# Design review: a minibinder for an AA1-like domain-containing protein

The target is an AA1-like domain-containing protein from the fungal family Magnaporthaceae, and the sequence used may be a single domain of it.

Target sequence: MRGLLLLATSIWTAAALPSWTPPPRVLRPRQSVCQDTPKSAHVADFAAYFASDGDENKTTISFGYSDPGTGISTTCRRDPSRAPVYPIPGTLARYPCDNRLVEFSWIAENWMGKDQLSLMEASCPPANVTDPQGLRGIEASGLAFLNMTCLESQGNGTRGPGRECSSPDLDVKFSSLAPRPFPLGRI

Starting binder, 66 residues: ELRIIPPEQLGYLKFMNEKEFEKMFEETMKILYAYLVDGGKMSEKDFKKFKKKNYKKAYKEYKKRH

The site centres on a target strand, S175 to P179, and the hydrophobic loop that follows it, F182 to L184. The binder's N-terminal loop pairs with the strand through backbone hydrogen bonds. Its first helix reaches target M120 and L143, while its second runs from target P183 toward I138 and T37.

All structures and binding outcomes here are computed predictions of the interface, and none has been checked by experiment. Each design makes one or more swaps in the best binder so far, called the reference. Residues belong to the binder unless marked as the target's.

## 1. L2→V

L2, in the N-terminal loop, lies along target S175, S176 and L177. With valine here, predicted binding is reduced, and the starting binder remains the reference. V2 reaches only target L177, which suggests that leucine's extra length is useful for covering the strand.

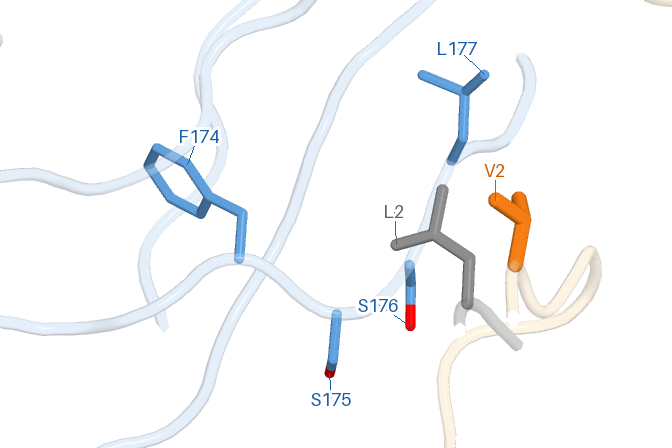
L2→V beside target S175, S176 and L177, with the old side chain in gray, the new one in orange and target residues in blue. Only one of the repeated predictions is pictured each time, with dashes for its possible hydrogen bonds; only those that persist from model to model count as bonds in the text.

## 2. I4→V

I4, in the same loop, only grazes target L177, A178 and F182. The design is superior by the score and becomes the reference. V4 makes the same faint contacts, and elsewhere Y35 stops packing against target S123. The contacts do not explain the gain, though a smaller side chain may sit more easily in this loop.

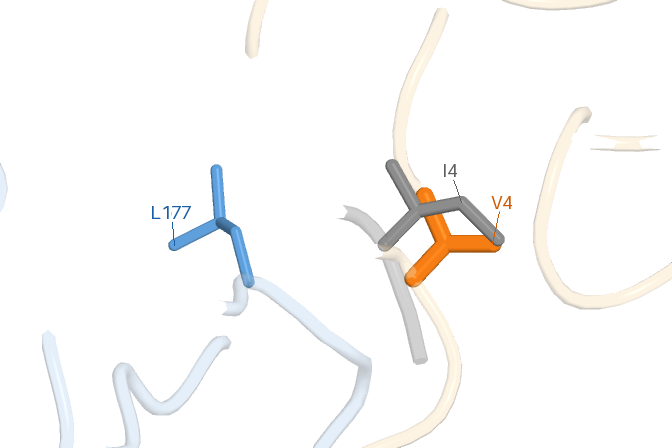
I4→V next to target L177.

## 3. V4→K/K41→Q

Both are loop residues with marginal contacts, V4 to target L177, A178 and F182, and K41 to target T37. Predicted binding is greatly reduced, and neither swap is kept. The binder cannot be placed reliably. A long, charged lysine may be ill suited to the nonpolar surroundings of position 4, but the glutamine could also contribute.

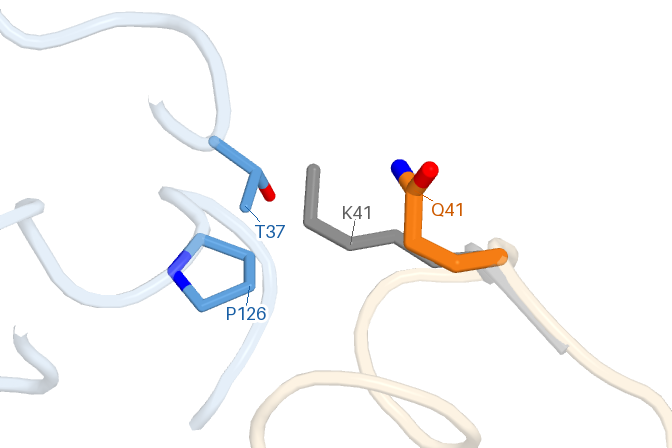
K41→Q near target T37 and P126, with the variant laid onto the reference pose.

## 4. P7→V/E27→Q

P7 begins the first helix against target L143, and E27 in the second helix rests on target P183. This pair is far inferior by the score and is dropped. No dependable pose emerges, so contacts offer no explanation. Losing either proline's rigidity or glutamate's charge could be responsible.

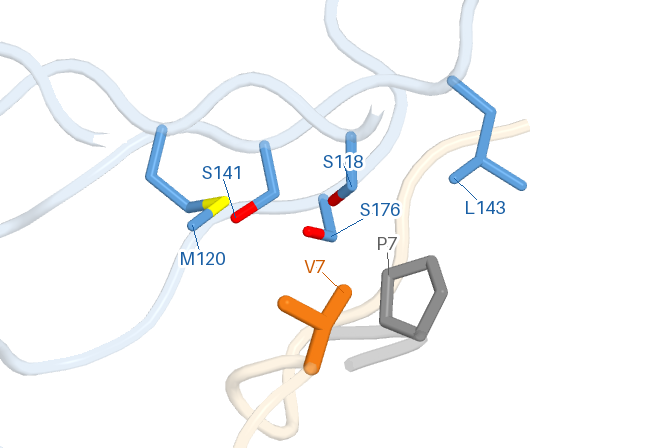
P7→V near target M120, S141 and L143, overlaid on the reference pose.

## 5. R3→H/L32→M

R3 forms backbone hydrogen bonds with target S175 and L177 and leans on target S176. From the second helix, L32 also meets target L177. The swaps are predicted to destabilize the complex severely, so the reference stands. The binding arrangement becomes uncertain. Both changes border the same target strand, and either might disturb the fit along it.

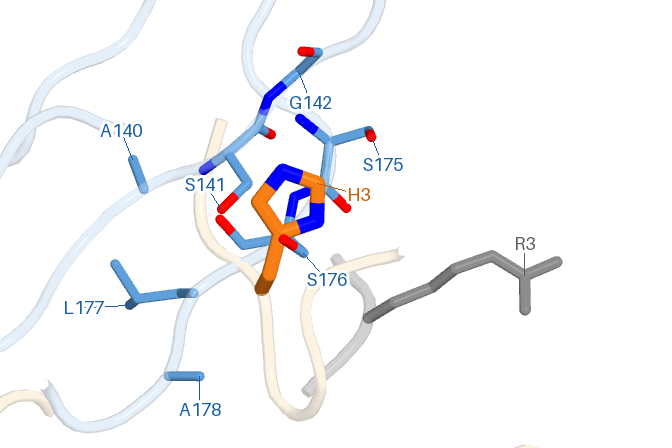
R3→H beside target S175 to A178, overlaid on the reference pose.

## 6. E27→M/A34→F

In the second helix, E27 touches target P183, while A34 has no lasting target contact. Predicted binding is sharply reduced, and the design is set aside.

In a shifted pose, M27 meets target W20 and F182, F34 meets target P23, and K41 forms a salt bridge with target D36. Meanwhile E8 loses its salt bridge to target R94, its hydrogen bond to target S118 and its contact with target M120. The new hydrophobic contacts seem to come at the first helix's expense.

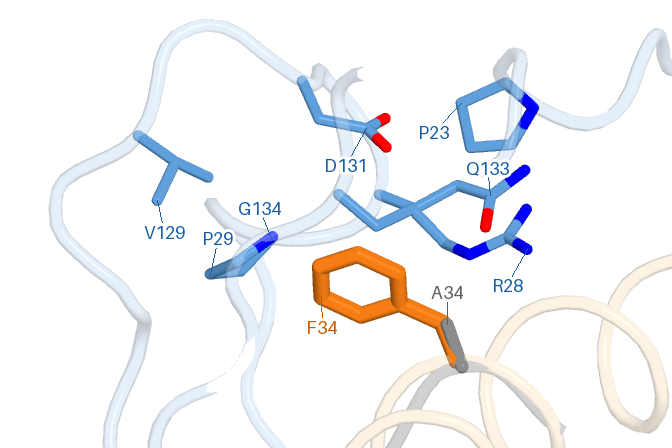
A34→F near target P23, R28 and P29, with the old binder laid onto the new pose.

## 7. V4→E/M16→Y

V4 brushes target L177, A178 and F182, and M16, in the loop after the first helix, skims target F182, P183 and L184. By the score this design is far inferior, and it goes no further. Its placement is too uncertain to read contacts from. A carboxylate beside nonpolar groups and a rigid ring replacing flexible methionine are both plausible costs.

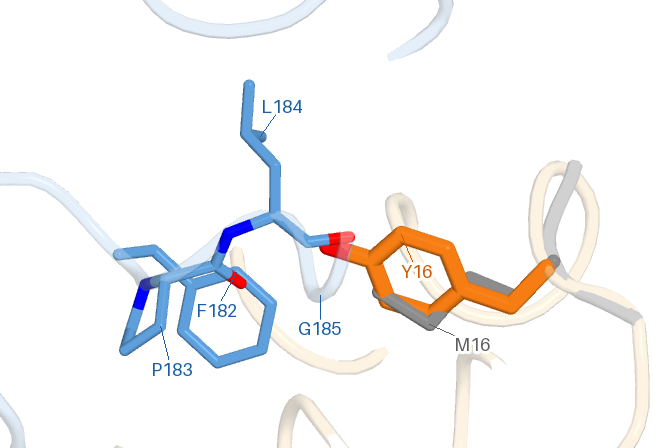
M16→Y beside target F182 to G185, overlaid on the reference pose.

## 8. E8→L/F15→W

In the first helix, E8 forms a salt bridge with target R94, hydrogen-bonds to target S118 and touches target M120, although it lies near the like-charged target E139. F15 sits against target G90. Together the swaps greatly reduce predicted binding and are discarded. No trustworthy pose remains. Leucine removes the possible repulsion but cannot make glutamate's polar bonds, and tryptophan may be too bulky for its spot.

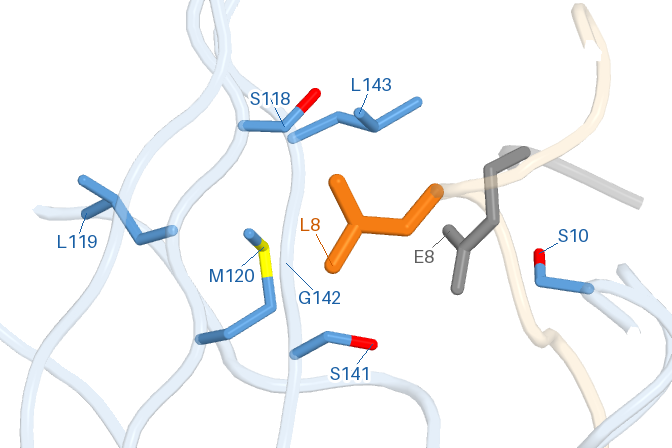
E8→L among target S118, M120 and L143.

## 9. F15→L/Y35→V

F15 contacts target G90. Y35, in the second helix, hydrogen-bonds to target T37 and S123 while nestling against target C124, I138 and L177. The design is inferior by the score, leaving the reference as it is.

L15 only just reaches target I88. V35 keeps target C124 and I138 but has no hydroxyl for the hydrogen bonds. The pose also moves, separating I5 and P6 from target F182 and E8 from target R94. Both smaller side chains probably fill the interface less well.

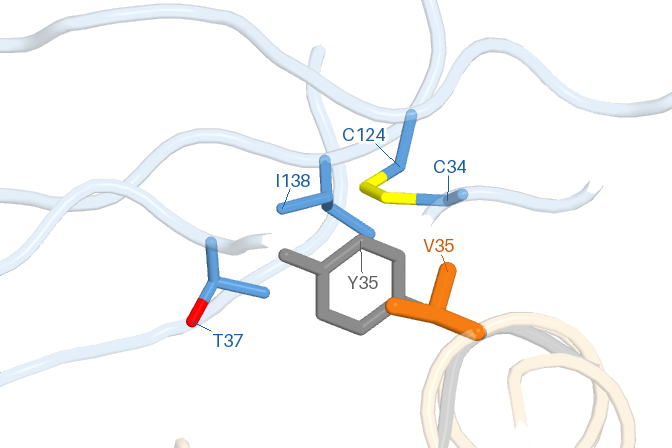
Y35→V among target C34, T37, C124 and I138, with the old binder laid onto the new pose.

## 10. R3→N/K51→Y

R3 pairs its backbone with target S175 and L177 and touches target S176. K51, in the third helix, has no consistent partner on the target. Predicted binding is improved, and both swaps enter the reference.

N3 preserves the strand contacts, as expected for bonds made through the backbone, and Y51 lightly touches target L17. The pose shifts, bringing M16 onto target F182 and K23 onto target R186, while P6 trades target F182 for target S176. E8 gives up its bonds to target R94 and S118. The new seating may explain the gain, but neither swap can be credited alone.

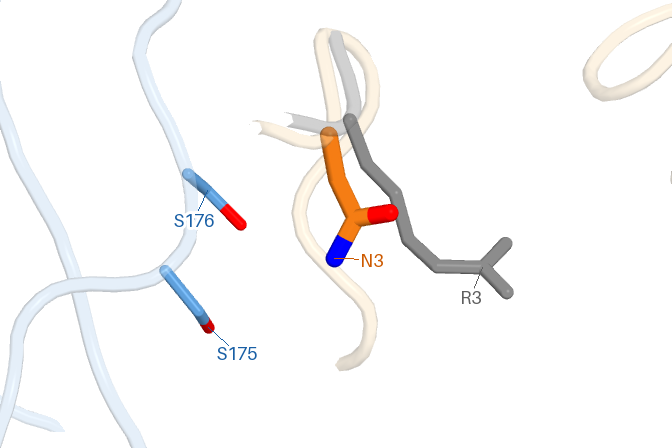
R3→N beside target S175 and S176, with the old binder laid onto the new pose.

## 11. Y33→L/Y51→M

Y33, in the second helix, lies against target W20 and P22, and Y51 grazes target L17. Replacing both rings is predicted to destabilize the complex strongly, so the tyrosines stay. Neither new residue holds a steady target contact. As the binder shifts, L2 loses target S175, Q9 loses target F182 and Y12 loses target I88. The target's tryptophan and proline probably favor a broad aromatic face as their partner.

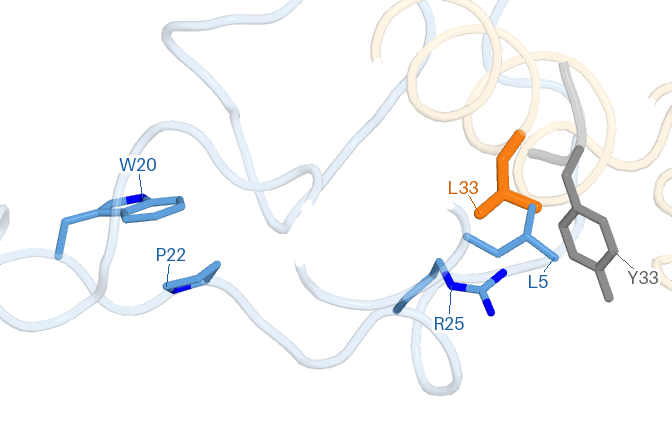
Y33→L near target W20, P22 and R25.

## 12. P7→H/Y12→I

Both sit in the first helix, P7 against target L143 and Y12 against target I88, T91 and F182. The pair is predicted to stabilize the complex and is carried forward.

H7 keeps target L143 and adds target W111, while I12 retains only target I88. P6 returns from target S176 to F182, which M16 leaves. E8 regains its salt bridge with target R94, though it again approaches target E139. Histidine's ring may offer useful surface to the tryptophan, and isoleucine may let the helix settle, but their effects are not separated.

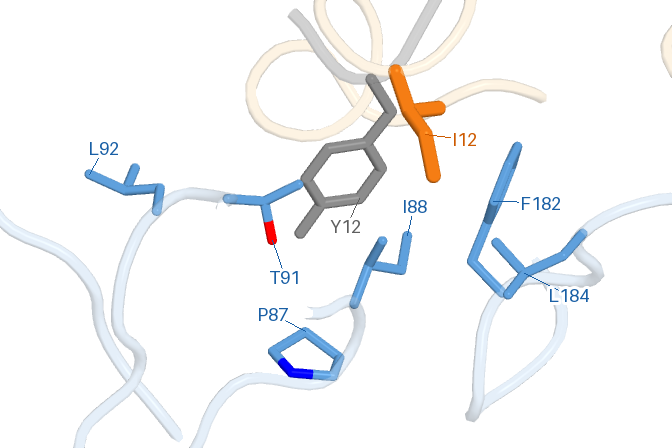
Y12→I among target I88, T91 and F182.

## 13. E20→L/L36→V

These lie toward opposite ends of the second helix, E20 touching target G185 and L36 touching target L177. The result is far inferior by the score and is not adopted. The prediction settles on no reliable pose. Valine is shorter than leucine and less favorable in a helix, which might matter here, as might the loss of charge at position 20.

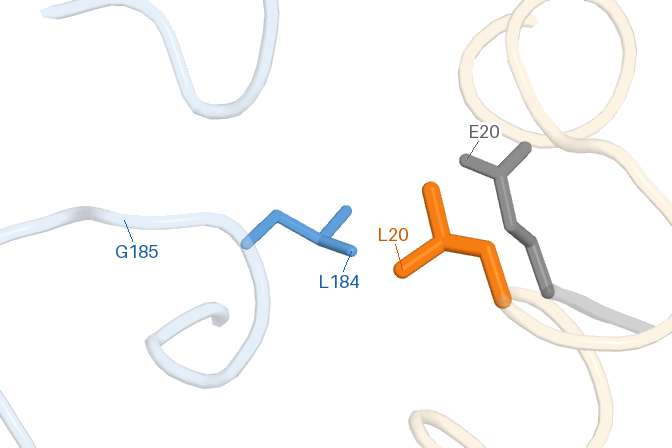
E20→L beside target L184 and G185.

## 14. P6→D/K19→R

P6, just before the first helix, fits against target A178 and F182. K19, in the second helix, meets target I187. Predicted binding is much reduced, and the reference holds.

In the altered pose, D6 lacks proline's contacts and sits near the negatively charged target E139, while R19 finds no steady partner. I5 also loses target F182, and E20 and K23 lose target G185. Exchanging nonpolar contact for charge repulsion is a likely cause, although the arginine may share the cost.

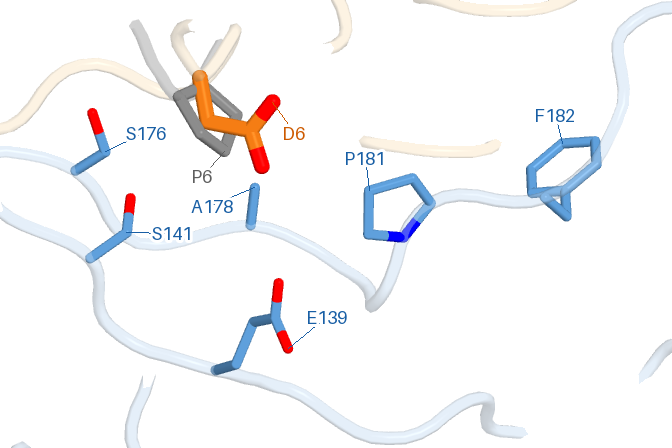
P6→D near target E139, A178 and F182.

## 15. L36→I

L36 presses against target L177 from the second helix. Its isomer proves far inferior by the score, so leucine is retained.

I36 still touches target L177, but the binder moves. Y35 gains a hydrogen bond to the backbone of target R136, and K41 a salt bridge to target D36. In exchange, E8 loses target R94, E20 loses target G185 and K23 loses target I187. Branching nearer the backbone may change how the helix sits, with effects across the interface.

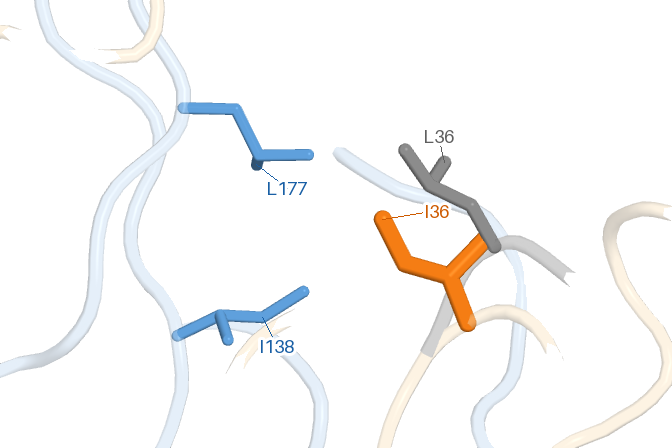
L36→I beside target I138 and L177.

## 16. V4→F

V4 makes only glancing contact with target L177, A178 and F182. Phenylalanine is predicted to destabilize the complex greatly, and valine stays. The ring does engage target F182, but P6 loses that same residue and L2 loses target S175. Bulk here appears to crowd out neighboring contacts, in keeping with valine's advantage over isoleucine.

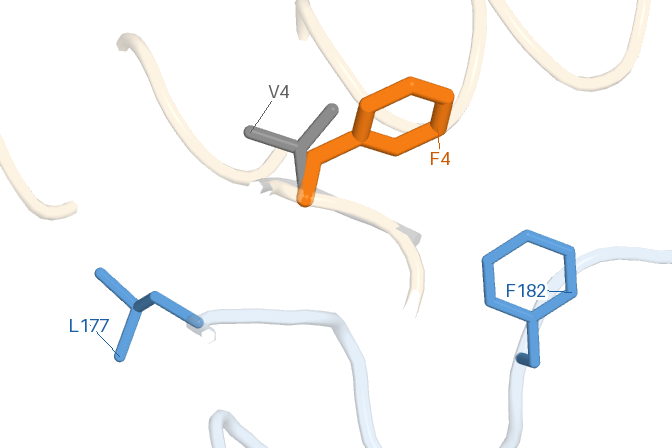
V4→F near target L177 and F182.

## 17. M24→Q

M24 extends from the second helix onto target F182 and P183. This single swap reduces predicted binding steeply and is rejected. Q24 has no persistent target contact, and the pose shifts, taking I5 and P6 off target F182 and breaking the salt bridge from E8 to target R94. Glutamine is similar in length to methionine, so its polarity is the likely problem on this hydrophobic patch.

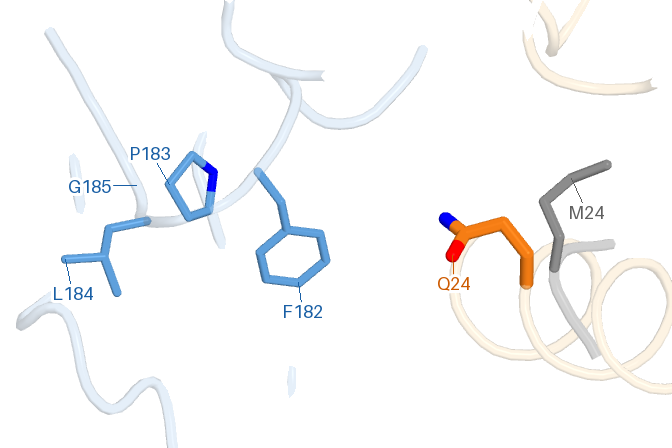
M24→Q beside target F182, P183 and L184.

## 18. I5→V/Y35→F

I5, in the N-terminal loop, touches target F182. Y35 lies among target C34, S123, C124, I138 and L177 and hydrogen-bonds to target T37 and S123. The design is far inferior by the score, and the reference is kept.

V5 no longer holds the target. F35 preserves most of the ring's packing but loses the hydrogen bonds. D38 gains a salt bridge to target R25, while E8 loses its own to target R94. The missing hydroxyl and the shorter reach at position 5 could each explain the decline.

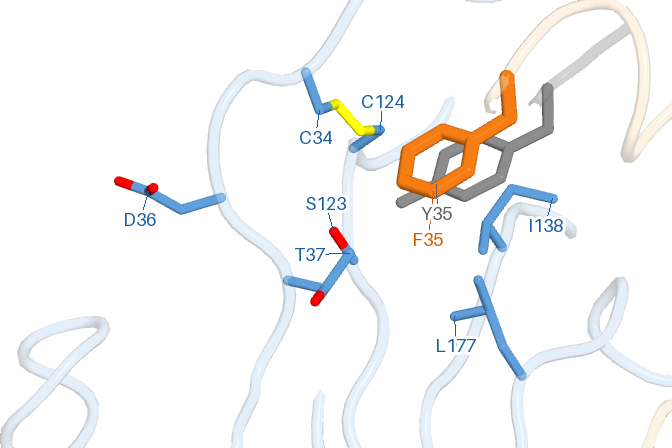
Y35→F among target T37, S123, C124 and I138.

## What this target wants from a binder

The best binder is design 12, which carries R3→N/I4→V/P7→H/Y12→I/K51→Y and is far superior to the start by the score.

Final sequence: ELNVIPHEQLGILKFMNEKEFEKMFEETMKILYAYLVDGGKMSEKDFKKFYKKNYKKAYKEYKKRH

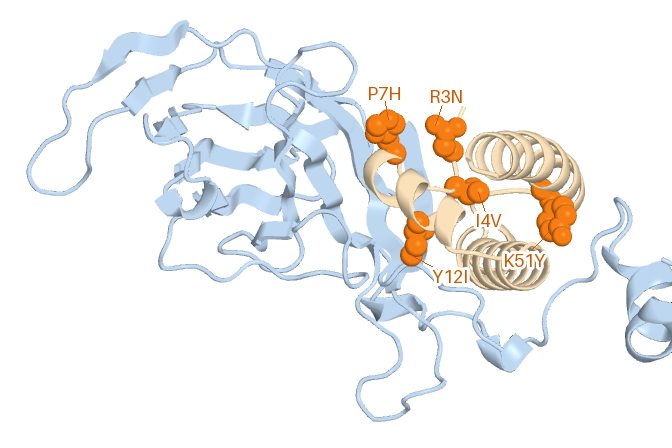
The whole final complex, with the target in pale blue, the binder in pale orange and side chains that differ from the start as orange spheres.

The predictions favor backbone pairing between position 3 and target S175 and L177, surrounded by closely fitted nonpolar side chains. L2, L32 and L36 cover target L177, while I5, P6 and M24 gather around target F182. Single swaps give the firmest guidance: leucine at 2 and 36, a small valine at 4, and hydrophobic methionine at 24.

Paired swaps support the remaining preferences less directly. Tyrosine suits position 35, where it supplies both a ring and hydrogen bonds to target T37 and S123. Aromatic residues at 33 and 51 meet target W20 in the final model. N3 is favored together with Y51, and H7, against target W111 and L143, together with I12, against target I88. Glutamate at 8 pairs with target R94, although design 10 improves without that salt bridge.

The predictions argue against bulk at 4, a polar residue at 24, β-branching at 36 and, more tentatively, charge at 4 or an acid at 6 near target E139. They also disfavor gaining a local contact at the cost of established ones, so each swap is best judged by its effect on the whole modelled interface.